Researcher: The target is a histidine kinase from Oscillatoriales, possibly just one domain of it.

Target sequence: MALILIVDDALISRTVIRKILKANAHQTVEATNGTEALEMIHLHQPDCILLDLLIPDPNGLEILKILQKQKSTIPVIVITADTQETARQKCLNFGAKAILYKPPKPEKLTTLIDQNILEKKETIL

Starting nanobody, numbered sequentially along the chain: QVQLVESGGGLVQAGGSLRLSCAASGSISGIGSAGWYRQAPGKQRELVAAILSSGRILYADSVKGRFTLSRDNAKNTVYLQMNSLKPEDTAVYYCNVYNSDSYWGQGTQVTVSS

Predicted structure:
């Protein structure tokens, strides 16, 4: 069980992801733009962030840069419709743990979340 | 720098009310998000209520309907109206302001006696 922040401006996308996570006993909080995402990260200190790249400013890539500069240890999984290779490479360079393309398959999403939360705990040891 | 001045705590009987204030002073480029956390003895600090820069307000489930958060942007002040107080609300209440950096008050004690 973990607290997951969903960052996506599309209601349908957030609803799909929320249902997948709650069916897997995760708690969720949501943000619809980059400013709100940063505030929600501060308020809740989530265990994992699911981040859409195409959101109102600061966009998903800018959020990744900000978190990297802040030396955040919260794992970020990008969930996006943007299939461009340059976007993928930038996400990985800015510290994203994984990239899933919309619509995310439930089993793949939950496996990535659980793996990255577990890896964070083992690194602290 | 930014200083936070908290006030309004104290001792109150169950069913009573208190109003907490948190005034921010110093150089800030407007308040981003602001809110109240609380910590009871032996427990972890928990979010009570927050207002985002958008005006969206969040409440912990345990306080919904009893507490009301508000903000006066002209005074850089955040208020927490606490009604129908319960002994379980007893804690040190901390103000937090976030705008790129996070600022914390020193905390104010709220004690609710039965």

Modeller: All structures and binding outcomes here are predictions from computed models, not measurements.

Researcher: Would L58I, in the binder's CDR2, be expected to raise or lower binding?

Modeller: Neither; it most likely leaves binding about unchanged. Leucine and isoleucine both rest against the target's Met40, so moving the branch point seems to matter little. The starting design remains the parent, the best design so far.

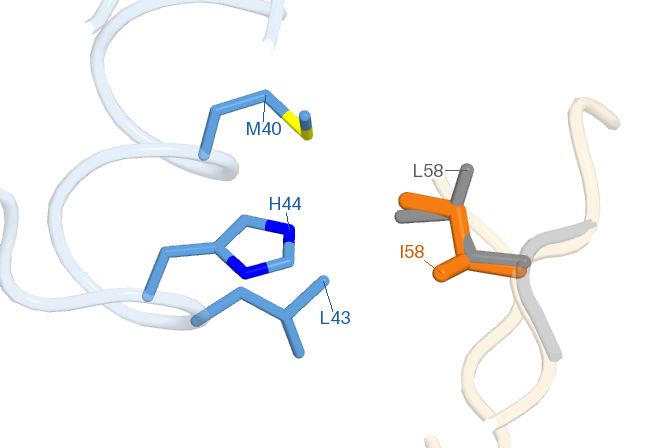
L58I near target Met40, Leu43 and His44, with the old side chain gray, the new one orange and target residues blue. Throughout, dashed lines are the polar contacts of just the one model drawn; the text goes by what most predictions agree on, which may be fewer bonds.

Researcher: Could L58D give the binder a tighter hold?

Modeller: Yes, the predicted hold is tighter. Asp58 trades the nonpolar contact with target Met40 for a hydrogen bond to target His44. Meanwhile the binder's Arg56 settles against Met40, and its Leu47 against His44. The gain probably comes from giving the histidine a polar partner while Met40 stays covered. This variant becomes the parent.

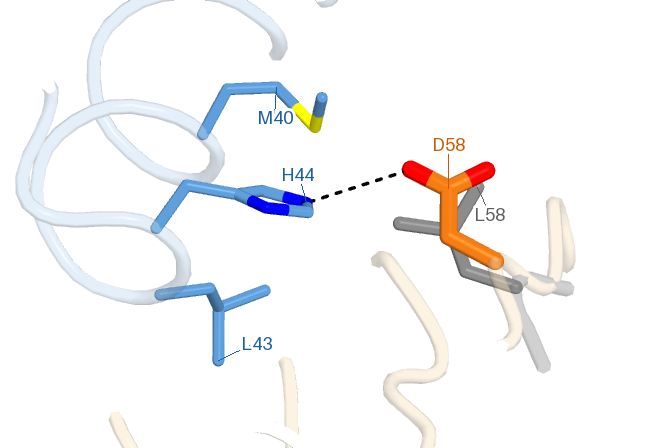
L58D with target Met40, Leu43 and His44.

Researcher: Does A50Y, also in CDR2, make this a better binder?

Modeller: No, a far worse one by prediction. Tyr50 keeps alanine's contact with target Leu43 and adds a hydrogen bond to target His42. But the binder's Leu47 moves from His44 to Leu43, and its Leu52 loses touch with Glu36 and Leu43. The large ring seems to disturb its neighbours more than the new bond repays.

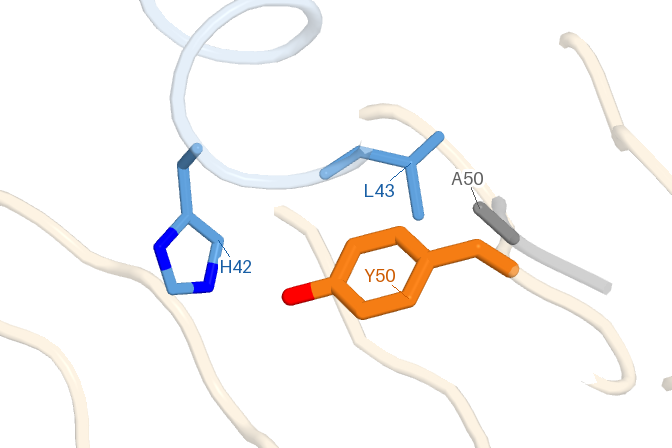
A50Y with target His42 and Leu43.

Researcher: How does Y98N, in CDR3, affect the thermodynamic favourability of binding?

Modeller: It is predicted to go up. Tyr98 lies against target Glu39 and His42, whereas the smaller Asn98 hydrogen-bonds to His42. That polar pairing may suit the histidine better, even though binder Leu52 and Arg56 give up some packing. The parent now carries L58D/Y98N.

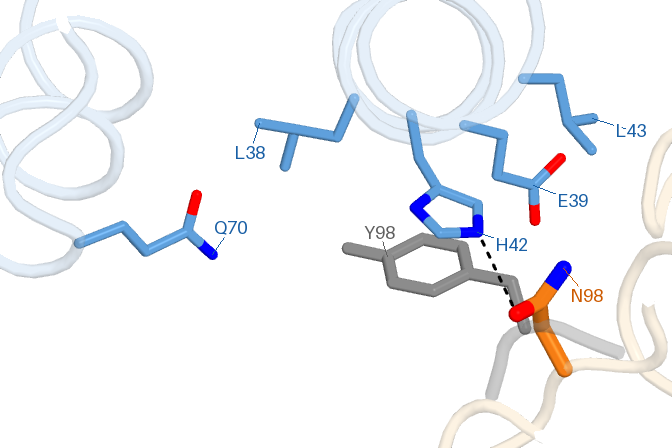
Y98N with target Glu39, His42 and nearby residues.

Researcher: Rate S33G, in CDR1, as positive, negative or null for affinity.

Modeller: Strongly negative, most likely. Ser33 sits against target Glu39, while glycine only grazes Leu43, and the bond from binder Asn98 to target His42 disappears. Removing the side chain may leave a gap and loosen the loop.

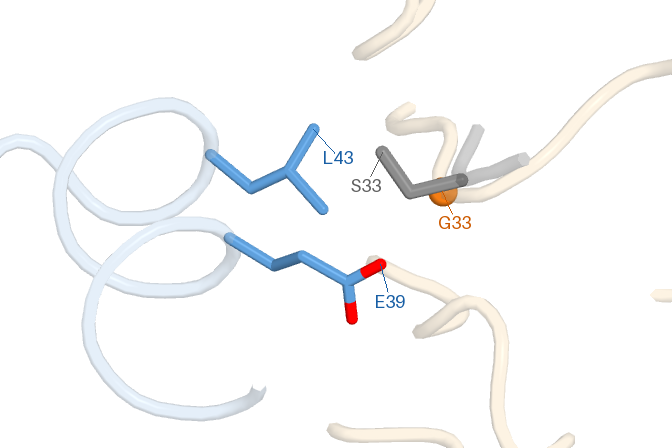
S33G with target Glu39 and Leu43.

Researcher: True or false: the S33W variant binds less tightly than the parent.

Modeller: True, it is predicted to bind less tightly. Trp33 keeps the contact with target Glu39 and reaches Leu43, as does binder Leu47, but binder Ala50 loses its place on that leucine. Among these neighbours, the indole appears to displace existing packing as it adds its own.

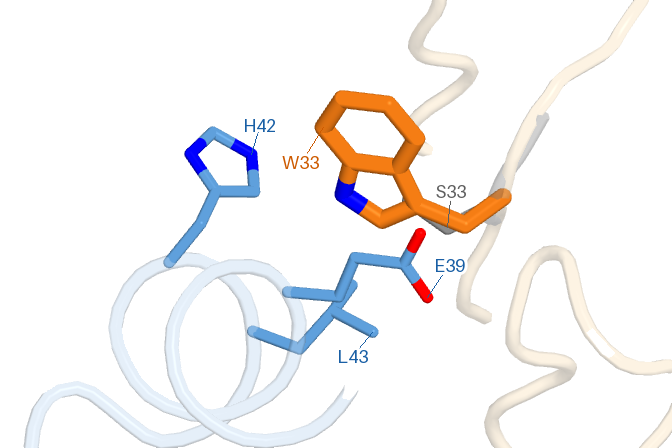
S33W with target Glu39, His42 and Leu43.

Researcher: Would S53H/R56K/S102H be expected to raise or lower binding?

Modeller: Lower it sharply, most likely, and the variant has no reliable docked position. In the parent's CDR2, Ser53 hydrogen-bonds to target Glu39 through both backbone and side chain. Arg56 forms a salt bridge with target Glu36, bonds to the Glu30 backbone and lies on Met40. Ser102, in CDR3, only brushes target His42. Disturbing the CDR2 bonds is a plausible cause, but no single replacement can be blamed.

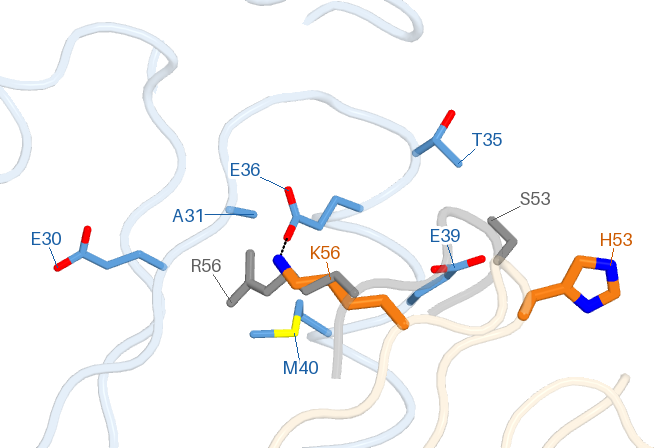
S53H and R56K with target Glu30, Glu36, Glu39 and Met40.

Researcher: Could A50Y tighten the hold now that the parent has Asn98?

Modeller: No, the predicted hold is much looser. Ala50 fits against target Leu43, and with tyrosine there the models settle on no convincing complex. Shrinking binder residue 98 is apparently not enough to accommodate the ring.

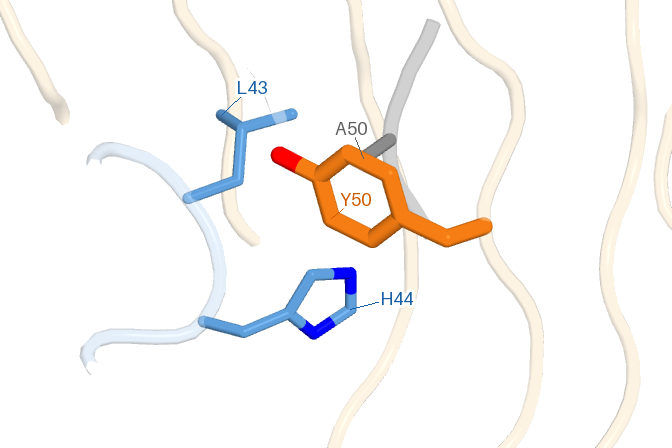
A50Y with target Leu43 and His44.

Researcher: Does R56N make this a better binder?

Modeller: No, it is predicted to be far worse, with no dependable binding geometry. Asparagine is neutral, so it cannot form the salt bridge to target Glu36. It is probably also too short to reach the Glu30 backbone while covering Met40, as arginine does.

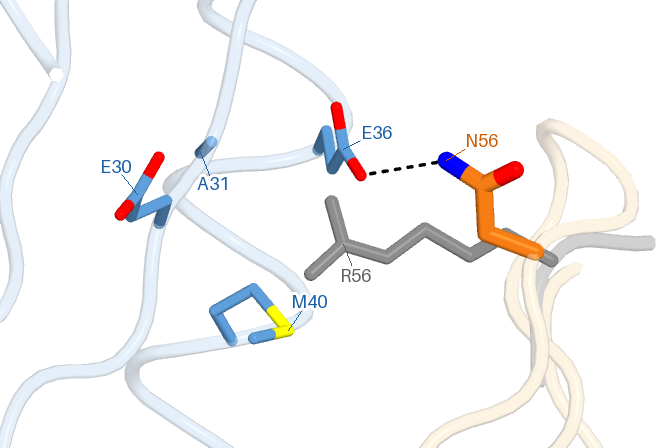
R56N with target Glu30, Ala31, Glu36 and Met40.

Researcher: How does L52Y/R56Y/N98L affect the favourability of binding?

Modeller: The computed favourability drops steeply, and the binder's placement becomes uncertain. Leu52, which nestles against target Glu36, Glu39 and Met40, gets bulkier. Position 56 loses its charge, and leucine cannot make Asn98's bond to target His42. Any of these could contribute.

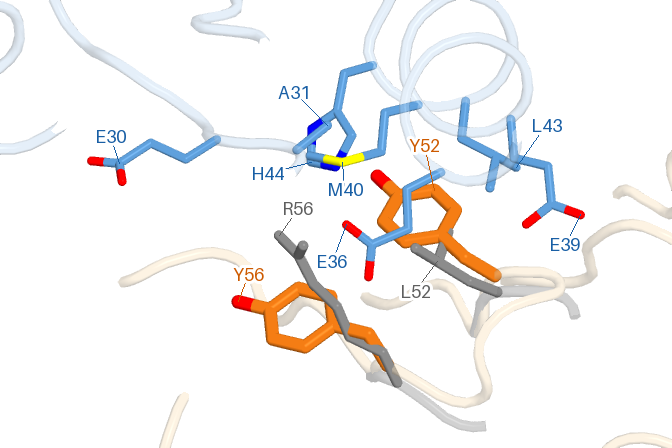
L52Y and R56Y laid onto the parent's pose, with target Glu30, Glu36, Glu39 and Met40.

Researcher: Is D58T positive, negative or null for affinity?

Modeller: Very negative, most likely. Thr58 touches target Met40 and His44 but lacks aspartate's hydrogen bond to His44. Binder Arg56 also comes off Met40, and binder Asn96 loses its bond to target His42. A small hydroxyl side chain seems a poor substitute for the carboxylate.

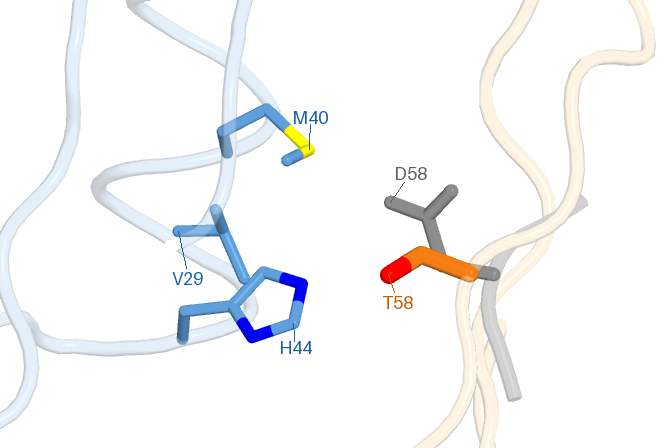
D58T with target Val29, Met40 and His44.

Researcher: True or false: the N96W variant, changed in CDR3, binds less tightly than the parent.

Modeller: True, and the predicted loss is large. Asn96 hydrogen-bonds to target His42, while the tryptophan variant yields no trustworthy complex. The indole may simply be too big for that spot.

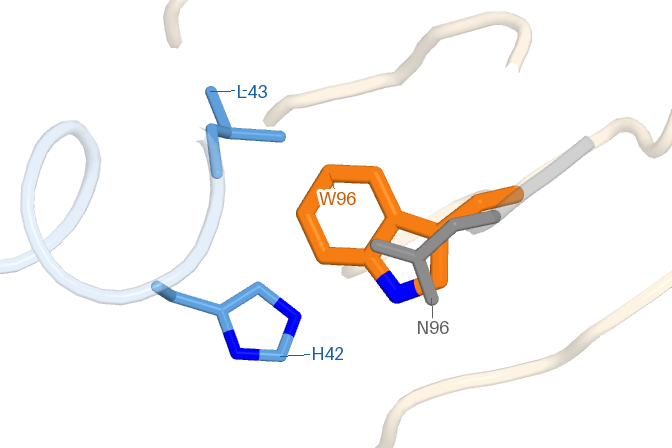
N96W with target His42 and Leu43.

Researcher: Would S33E be expected to raise or lower binding?

Modeller: Lower it greatly, most likely, with no clear way of docking. Ser33 lies against target Glu39, so a glutamate would bring two negative charges together. Repulsion is the natural inference.

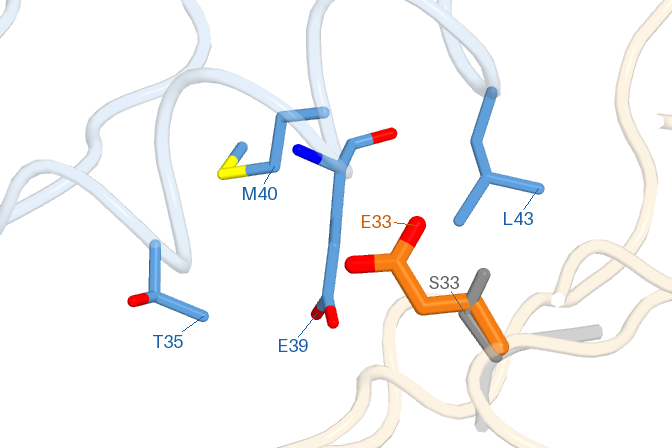
S33E laid onto the parent's pose, with target Thr35, Glu39, Met40 and Leu43.

Researcher: Could D101G, in CDR3, give a tighter hold?

Modeller: No, the predicted hold stays similar. Neither aspartate nor glycine makes a lasting contact with the target here, which probably explains the indifference. The parent keeps Asp101.

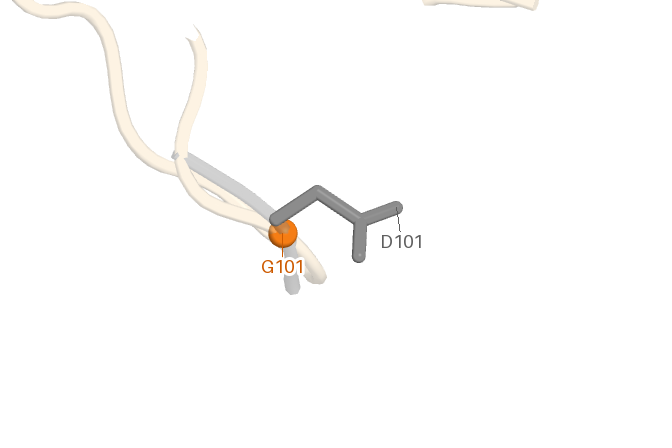
D101G, with no target residue close enough to be drawn.

Researcher: Does L52F make this a better binder?

Modeller: No, a much worse one in the prediction. Phe52 keeps leucine's contacts with target Glu36, Glu39 and Met40, and adds Leu43. The contacts don't explain the loss, though a rigid ring may fit this surface less comfortably.

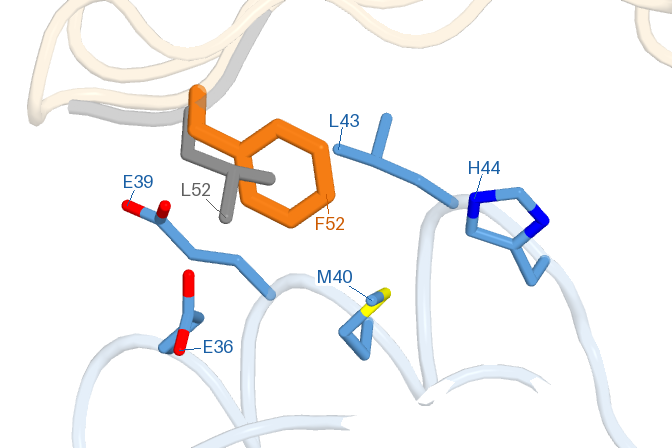
L52F with target Glu36, Glu39, Met40 and Leu43.

Researcher: How does D58I affect the favourability of binding?

Modeller: It is predicted to fall a long way, and no well-defined complex emerges. Isoleucine cannot reproduce Asp58's hydrogen bond to target His44. It matched leucine in the starting design, but that design had no such bond to lose.

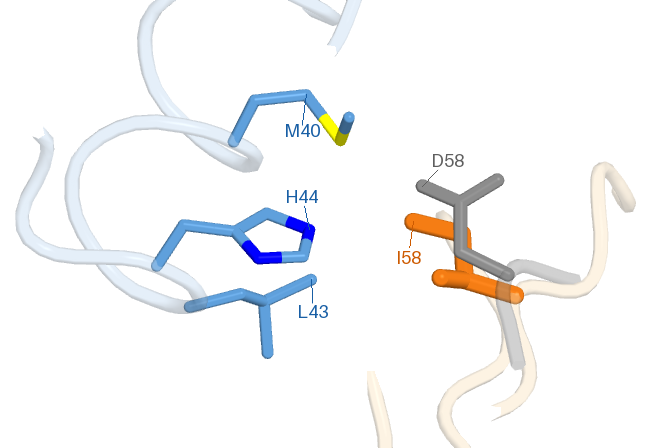
D58I with target Met40, Leu43 and His44.

Researcher: Rate S33W/A50Y/N96L for affinity.

Modeller: Positive, most likely. Trp33 extends from target Glu39 across His42 and Leu43. Tyr50, where alanine touched only Leu43, covers target Met40, Leu43 and His44 and hydrogen-bonds to His44. Leu96 only skims His42 and Leu43, and binder Leu47 gains contact with Leu43.

The bonds from binder Asn96 and Asn98 to His42 are gone, as is Asp58's to His44, so broad aromatic packing seems to replace a polar network. S33W and A50Y each hurt alone, which suggests the replacements depend on one another, though their shares can't be separated. This variant becomes the parent.

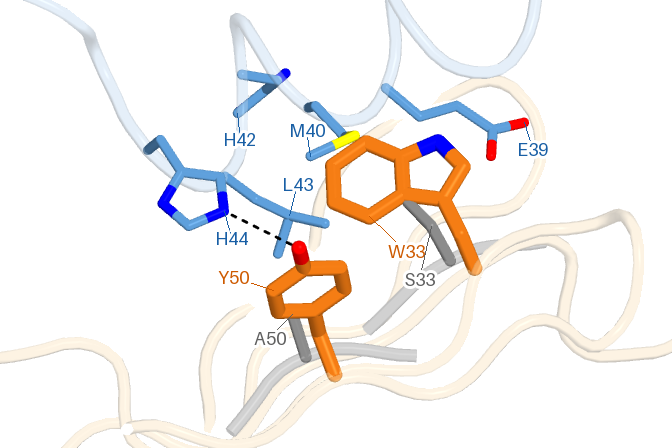
S33W and A50Y with target Glu39, Met40, His42, Leu43 and His44.

Researcher: True or false: the R56P variant binds less tightly than this parent.

Modeller: True, far less tightly by prediction, and without a credible bound position. Proline offers neither the charge for target Glu36 nor a donor for the Glu30 backbone, and it may distort CDR2. The new aromatic packing does not appear to make Arg56 dispensable.

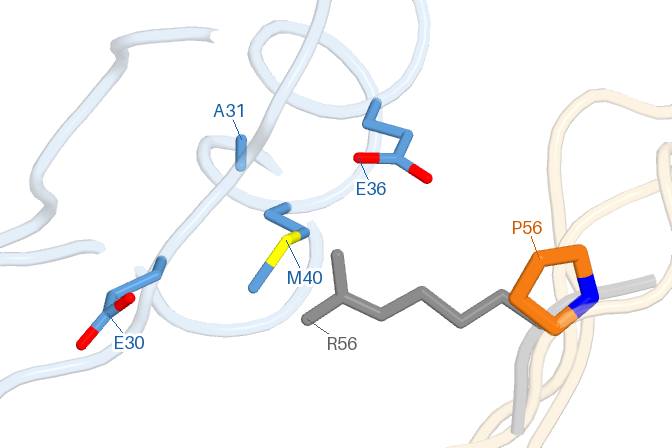
R56P laid onto the parent's pose, with target Glu30, Ala31, Glu36 and Met40.

Researcher: Would W33S be expected to raise or lower binding?

Modeller: Lower it a great deal, most likely. Ser33 touches target Glu39 and Leu43 but not His42, and the whole binder shifts. Its Tyr50 loses the bond to target His44 and meets Val29. Its framework Tyr37 swaps a bond to the Leu43 backbone for one to His44, and its Leu47 leaves Leu43 for a backbone bond to Gln27. So alongside Tyr50 and Leu96, Trp33 seems to hold the binder in register, although it was a liability without them.

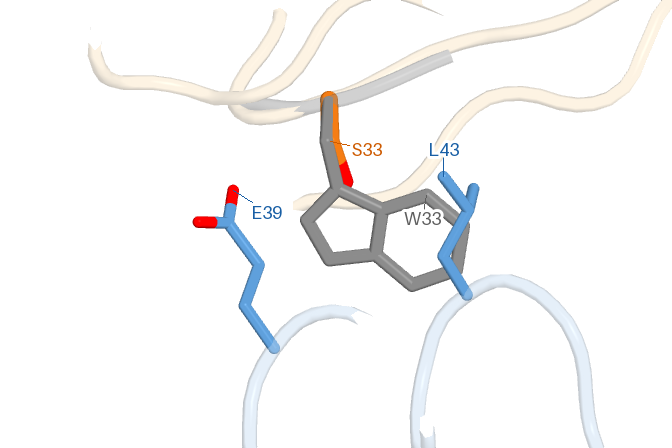
W33S with target Glu39 and Leu43, the old binder laid onto the new pose.

Researcher: Which design comes out best overall?

Modeller: The one carrying S33W/A50Y/L58D/N96L/Y98N. It is predicted to bind far better than the starting design, with a confidently modelled interface.

Its sequence: QVQLVESGGGLVQAGGSLRLSCAASGSISGIGWAGWYRQAPGKQRELVAYILSSGRIDYADSVKGRFTLSRDNAKNTVYLQMNSLKPEDTAVYYCLVNNSDSYWGQGTQVTVSS

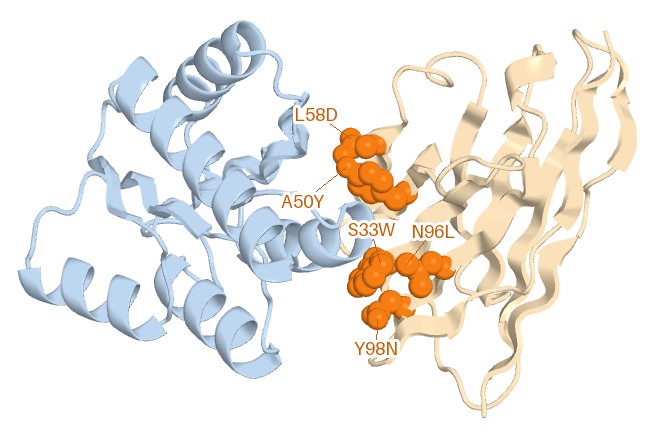
The final complex, with the target pale blue, the binder pale orange and side chains that differ from the start as orange spheres.

Researcher: What does this target want from a binder?

Modeller: The predictions favour a binder that reads two parts of a mostly helical patch. On the acidic part, they favour a long, positive arginine at binder position 56 for target Glu36 and the Glu30 backbone. Beside it, Ser53 hydrogen-bonds to target Glu39, and Leu52 fits against target Glu36 and Met40.

Around target Met40, His42, Leu43 and His44, they favour broad packing with well-placed hydrogen bonds. Binder Trp33 and Tyr50, introduced together with Leu96, supply much of the cover, helped by framework Leu47. The binder's Tyr50 bonds to His44, its Tyr37 to the Leu43 backbone and its Ser102 to His42. Asp58 and Asn98 help as histidine partners in the earlier parents, but lose those bonds in the final design.

The predictions argue against giving up Arg56, putting an acid or glycine at 33, a ring at 52 or tryptophan at 96, and adding either large aromatic at 33 or 50 alone. On this surface, a bulky side chain seems to pay only when its neighbours suit it.